The target is the peptidase C1A papain C-terminal domain-containing protein from Culicidae.

Target sequence: LFQAGTCRFNPDLAICNISDWGILPKKEDALAFAVWKIGPVAVSLNAEPKSFQLYQSGIYDSADCDSSKLNHAVLVVGYTPTYWIIKNWWGTWGENGYMRIVRGKNMCGIANYAAYCTIK

Starting minibinder: GISFSEETTELEDGVLRIEEIFIFDDDNGDNLTIIDIDDITPDTITDTIIFTDDNNGDTQTVTFTRPRN

Backbone model:
């Protein structure tokens, strides 16, 4: 379902029904700008490490997360200078379905395939 | 480092244009230029954002219009 001013993107199902979307440069500064100016951004990242799957709280920063493997889609909904806030689809996993993940290291490849959308 | 500049121009028909240029130049040579143009009327803002990957010259442009209220 789409509403004015919102966009839902799910790369697993390809159900985004908007006319305008695109891929950001693979740079965390572009991701932050888009989240600020456009709205939440769908990203692909590596969610395979057990440390990611078993995440409970805090700022995720793990050397085990290979940034070249993109296997899961999440929504970047906010950030600070030091971390991103992502919304996952695994129920109450992490911080009530959210994760704080370190910013500045392209952790888990978070900036490698980032898709924005706009609502007419 | 981040470089920033801003210019405000009054266009025809009472449209106010604010243009901001952000240049990101980090230690890794990952360079990015973003030009953000807001065209403001009493009722709407039209935002045009140009992302330029300065390492390869690729650009991505997005334009959208939103109400001010």
């Amino acid at each position: 379902l789409f509403q004015a001013g919102t966009c839902r993107f799910n790369p697993d199902l390809a159900i985004c029904n908007i006319s305008d979307w695109g891929i950001l440069p693979k740079k965390e500064d572009a991701l932050a700008f888009a989240v600020w100016k456009i709205g939440p951004v769908a990203v692909s990242l590596n969610a395979e490490p057990k440390s990611f799957q078993l995440y409970q709280s805090g700022i995720y920063d793990s050397a085990d997360c290979d940034s070249s493997k993109l296997n899961h889609a999440v929504l970047v909904v906010g950030y600070t200078p030091t971390y991103w806030i992502i919304k996952n689809w695994w129920g109450t996993w992490g911080e009530n379905g959210y994760m704080r993940i370190v910013r500045g290291k392209n952790m888990c490849g978070i900036a490698n395939y980032a898709a924005y959308c706009t609502i007419k | 480092g981040i470089s920033f500049s801003e210019e405000t121009t009054e266009l025809e028909d009472g449209v106010l244009r604010i243009e901001e240029i952000f240049i990101f130049d980090d230690d890794n040579g990952d360079n990015l230029t973003i030009i953000d143009i807001d065209d403001i009327t009493p009722d709407t803002i039209t935002d045009t954002i140009i992302f330029t990957d300065d390492n390869n010259g690729d650009t991505q442009t997005v334009t959208f219009t939103r109400p001010r209220n």

The structures and binding effects here are model predictions, so experiments might show something different.

## Candidate 1

Binder L32 rests against target P25, K27, D29 and A30, while binder D36 touches target F33 and forms a salt bridge with K37. What happens with L32Y and D36V?

Predicted binding is much weaker, with no reliable placement on the target. A bulky ring or the lost charge could be responsible. The starting design remains the parent, on which further swaps are made.

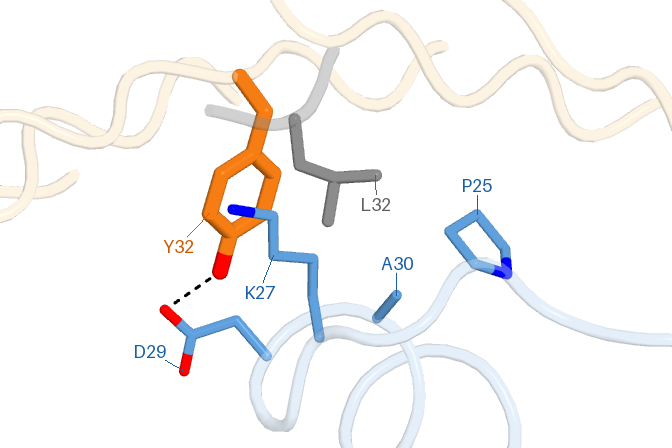
L32Y near target P25, K27, D29 and A30, with the old side chain gray, the new one orange and target residues blue. These views use one predicted model apiece and draw its polar contacts as dashes; the text goes by what most predictions agree on, which may be fewer bonds.

## Candidate 2

Binder F64 lies against target I38 and T118, and binder L32 against the patch around A30. How do the charged swaps L32E and F64K fare?

The calculation strongly disfavors them and leaves the pose uncertain. Burying either charge probably costs favorable interactions with water.

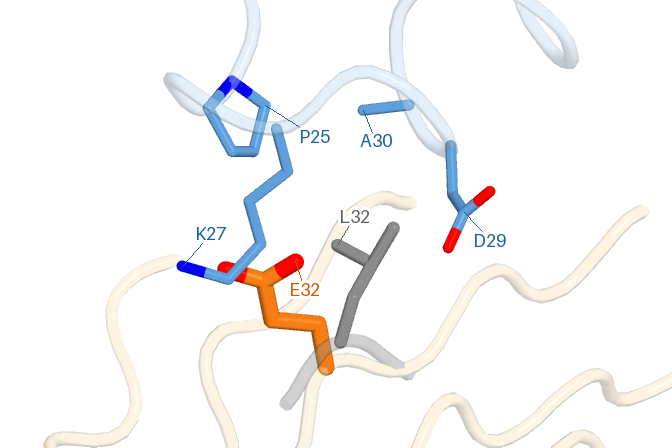
L32E, laid onto the parent's pose, near target P25, K27, D29 and A30.

## Candidate 3

What if L32Y, facing target A30, comes with D36I, replacing an acid paired with target K37?

This candidate scores far below the parent and cannot be placed reliably. Isoleucine, like valine, cannot form a salt bridge, though the tyrosine common to both candidates might explain either loss.

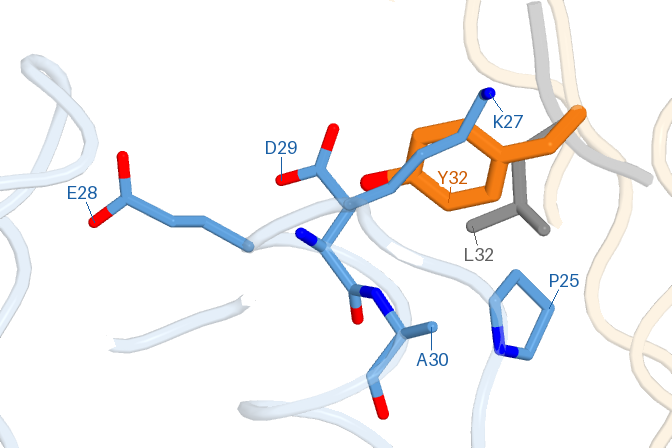
L32Y on the parent's pose, near target P25, K27, E28, D29 and A30.

## Candidate 4

Binder D38 pairs with target K37, while binder R66 puts a like charge near that lysine. What comes of D38E and R66Q?

The modelled interaction gets much weaker, and its geometry is doubtful. Removing repulsion would ordinarily help, so perhaps glutamate fits poorly or arginine supports the acidic binder's fold.

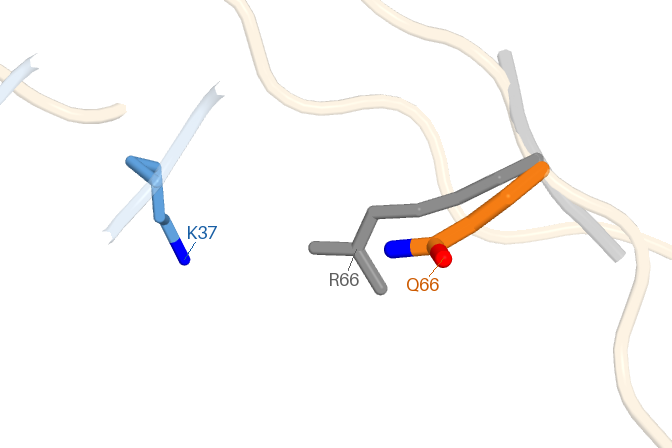
R66Q on the parent's pose, beside target K37.

## Candidate 5

Binder D53 bridges to target K27, Q60 hydrogen-bonds to target Y116, and F64 meets target I38 and T118. What do D53R, Q60Y and F64T do?

They are heavily disfavored, with no trustworthy pose. Charge reversal beside a lysine, an altered hydrogen bond and reduced hydrophobic surface are all plausible causes.

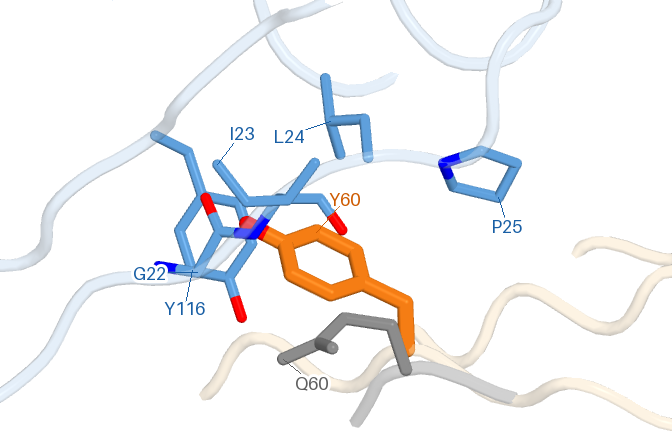
Q60Y on the parent's pose, near target G22, I23, L24, P25 and Y116.

## Candidate 6

Binder I2 and T44 make no steady target contact, whereas D47 forms a salt bridge with target K37. Where do I2V, T44S and D47T lead?

Predicted binding is stronger, and this becomes the parent. Binder T47 and D36 now both pack against K37. With binder D36 and D38 already supplying charge, packing may be worth more than another acid, although the other swaps could contribute.

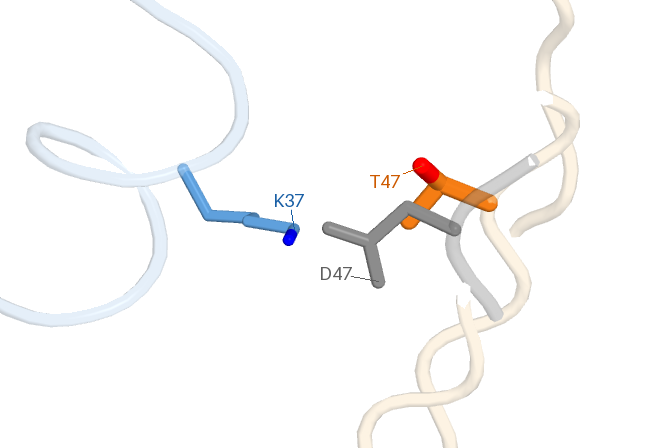
D47T beside target K37.

## Candidate 7

Binder F51 covers target L24, P25, A30 and F33, sharing part of that patch with binder L32, while D38 pairs with target K37. How are L32F, D38E and F51Y received?

A much weaker binder is expected, with no dependable pose. Larger side chains may crowd the shared patch, and the longer acid is again a suspect.

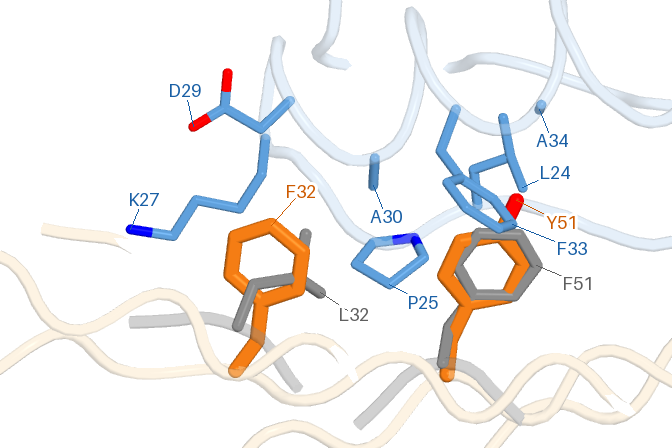
F51Y and L32F near target L24, P25, K27, D29, A30, F33 and A34.

## Candidate 8

Binder F24 and L32 both touch target D29. What if F24M and L32F move the aromatic ring from one position to the other?

The pair scores far below the parent, and its contacts are unresolved. Position 32 may lack room for a ring, but losing F24 could also matter.

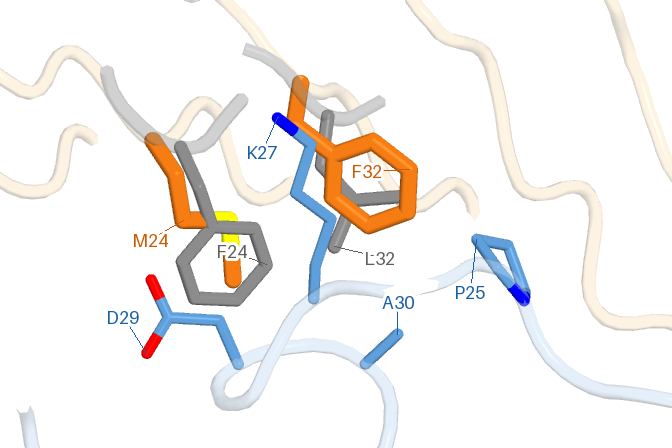
L32F and F24M near target P25, K27, D29 and A30.

## Candidate 9

Binder F24 leans on target D29, and binder D36 on target F33 and K37. What follows from F24Q and D36E?

Modelled binding weakens sharply, leaving no clear arrangement. Charge is preserved, which points to the acid's extra length or the missing ring.

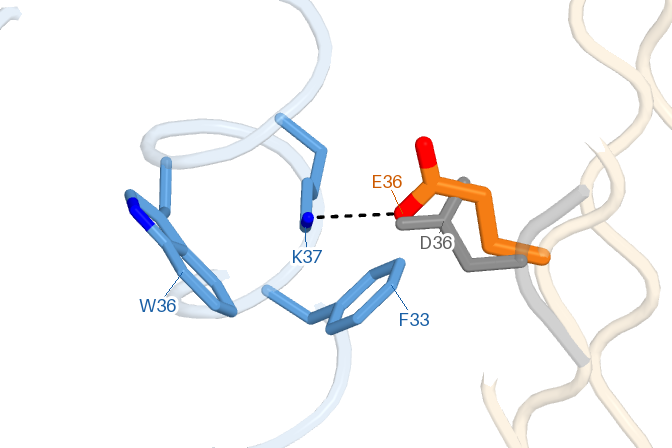
D36E near target F33, W36 and K37.

## Candidate 10

Binder L32 touches target K27, loop residue N55 hydrogen-bonds to it, and F64 meets target I38. What about L32R, N55W and F64H?

The calculation disfavors them by a wide margin and cannot settle the pose. Arginine may repel K27, tryptophan may disrupt the hydrogen bond, and histidine is less hydrophobic than phenylalanine.

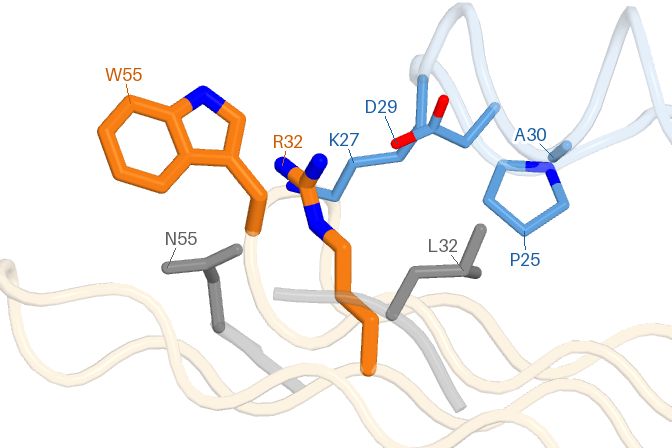
L32R and N55W on the parent's pose, near target P25, K27, D29 and A30.

## Candidate 11

Binder F24 contacts target D29, N31 grazes target K27, and F51 sits against target L24 and its neighbors. How do F24Y, N31K and F51Y compare?

Predicted binding is far weaker, and the placement is unreliable. The added hydroxyls may be costly to bury, or the new lysine may repel K27.

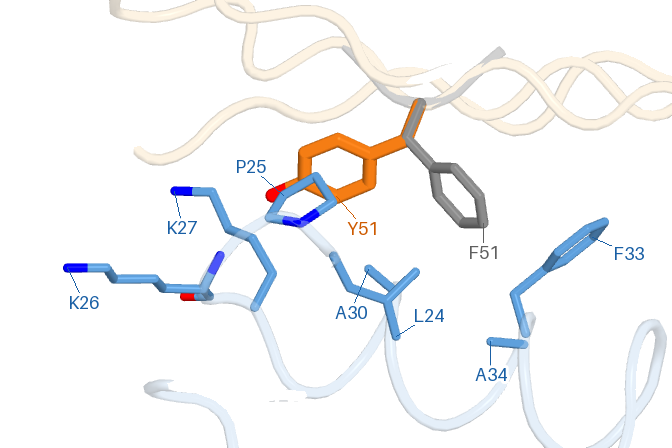
F51Y on the parent's pose, near target L24, P25, K26, K27, A30, F33 and A34.

## Candidate 12

Binder I49 packs against F33, K37 and I38 on the target's helix, where binder D38 meets K37 and binder F64 meets I38. What results from D38V, I49Q and F64L?

The candidate scores far below the parent, without a credible pose. It probably mismatches the helix by removing an acid, making a hydrophobic contact polar and shrinking another.

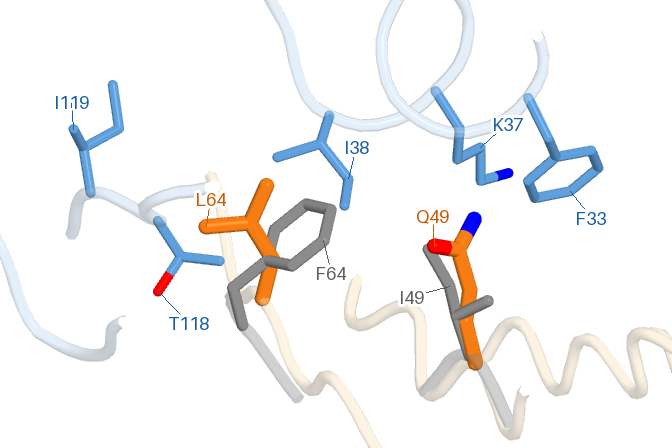
F64L and I49Q on the parent's pose, near target F33, K37, I38, T118 and I119.

## Candidate 13

On the binder's third strand, N31 only brushes target K27 and T41 has no lasting target contact. Do N31V and T41S matter?

The calculation favors them, and both are carried forward. V31 still only brushes K27 and S41 stays off the interface, so contacts do not explain the gain. Valine's preference for strands might steady the fold.

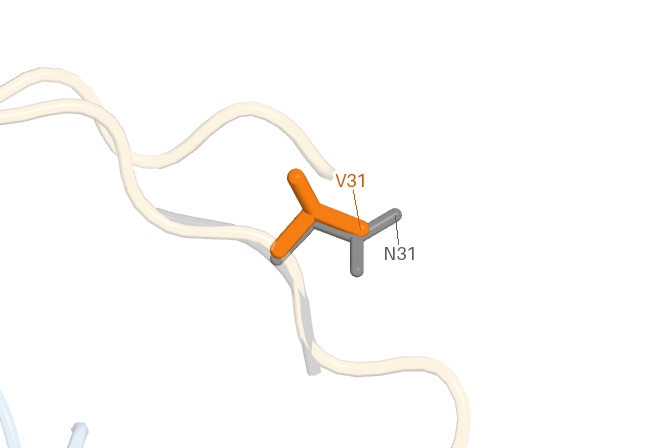
N31V, with no target residue close enough to draw.

## Candidate 14

Binder I49 and F64 reach target I38 from the fourth and fifth strands. What is the effect of I49P and F64M?

The modelled interaction becomes much weaker, with uncertain contacts. Proline lacks the backbone hydrogen used in strand pairing and may distort the sheet, while methionine may replace the ring poorly.

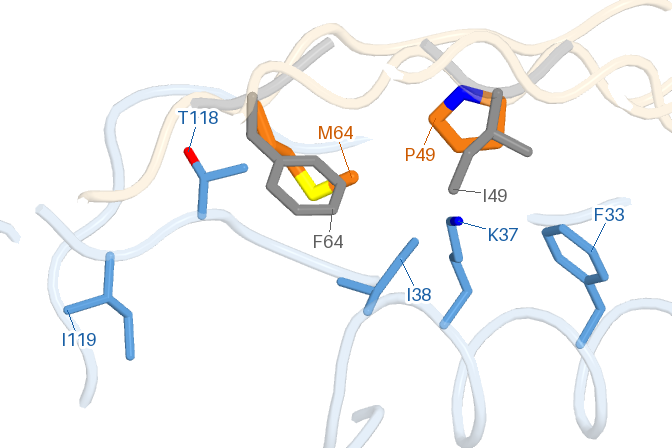
F64M and I49P near target F33, K37, I38, T118 and I119.

## Candidate 15

Neither E20 nor T59 of the binder touches the target consistently. Do E20R and T59I change anything?

Predicted binding stays about the same, and the parent is kept. R20 brings positive charge near target K37, while I59 gains no steady contact. Any repulsion seems minor or offset.

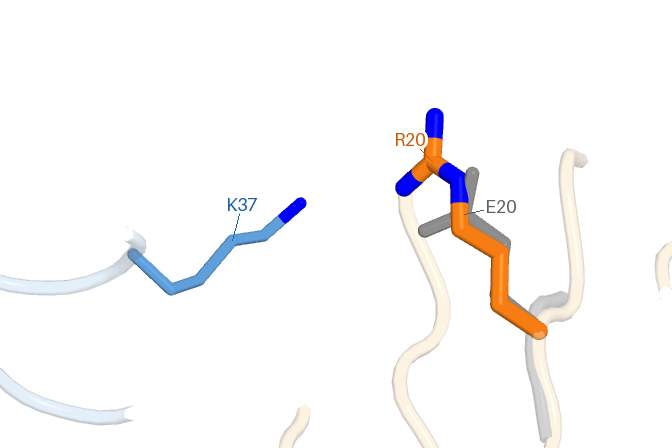
E20R beside target K37.

## Candidate 16

Binder D38 and D53 pair with target K37 and K27 respectively, and I49 touches target F33, K37 and I38. How do D38E, I49L and D53Q turn out?

This is expected to be a much weaker binder. E38 keeps its salt bridge, Q53 only packs against K27, and L49 loses F33. Binder F51 also loses F33, D36 its packing against K37, and N55 its hydrogen bond to K27. Binder D26 gains a salt bridge and D30 a backbone hydrogen bond to K27, apparently too little to compensate.

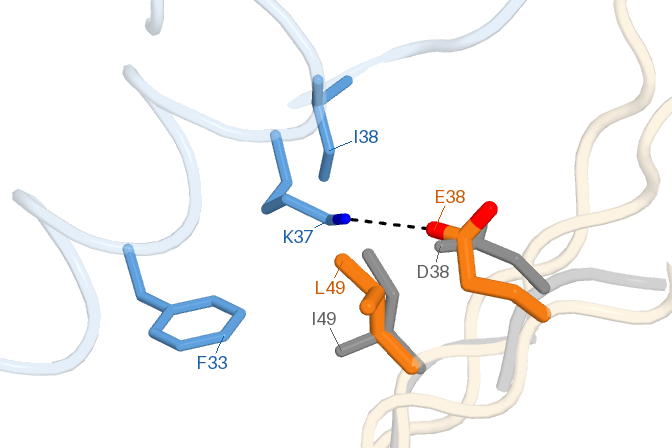
I49L and D38E near target F33, K37 and I38.

## Candidate 17

Binder F22 rests on target F33, while binder F4 has no regular target contact. What do F4V and F22W bring?

The modelled interaction gets stronger, and both swaps are kept. W22 still meets F33, and V4 remains outside the interface. The broader ring may cover F33 better, though its effect cannot be separated from F4V.

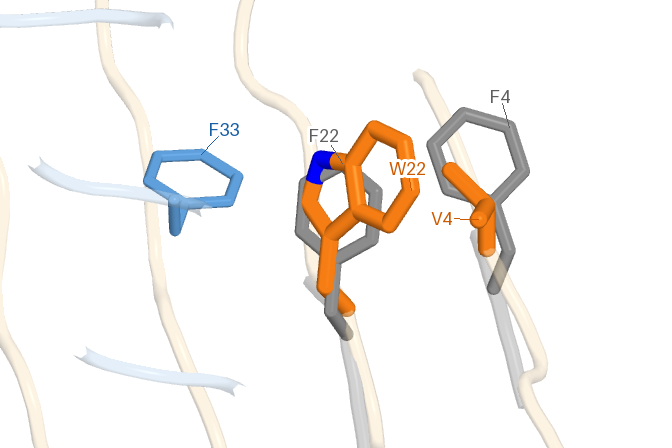
F22W and F4V, with target F33.

## What the predictions favor

Candidate 17 is the best design, carrying I2V, F4V, F22W, N31V, T41S, T44S and D47T. Its pose is confidently modelled, and its predicted binding is far stronger than the starting design's.

Final sequence: GVSVSEETTELEDGVLRIEEIWIFDDDNGDVLTIIDIDDISPDSITTTIIFTDDNNGDTQTVTFTRPRN

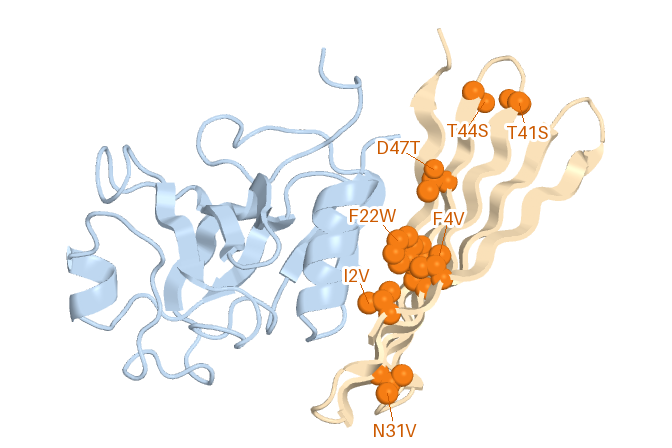
The final complex, with the target pale blue, the binder pale orange and side chains that differ from the start as orange spheres.

The predictions favor a hydrophobic sheet face against the target's helix. Binder W22, I34, I49 and F51 gather around target F33, binder L32 and F51 cover target P25 and A30, and binder F24 meets target D29. Binder F64 rests on target I38 and T118, while V62 and the hydrogen-bonding Q60 engage target Y116.

Around this core, they favor short acids facing the target's lysines: binder D36 and D38 for K37, and binder D30 and D53, with the amide of N55, for K27. The acid at binder position 47 appears dispensable.

They disfavor combinations that put rings or charges at binder position 32, remove or lengthen the acids at 36 and 38, or replace F24, I49, F51, D53 or F64. Because every swap comes with others, these are patterns rather than isolated effects. The favored candidates leave those residues intact and adjust the positions around them.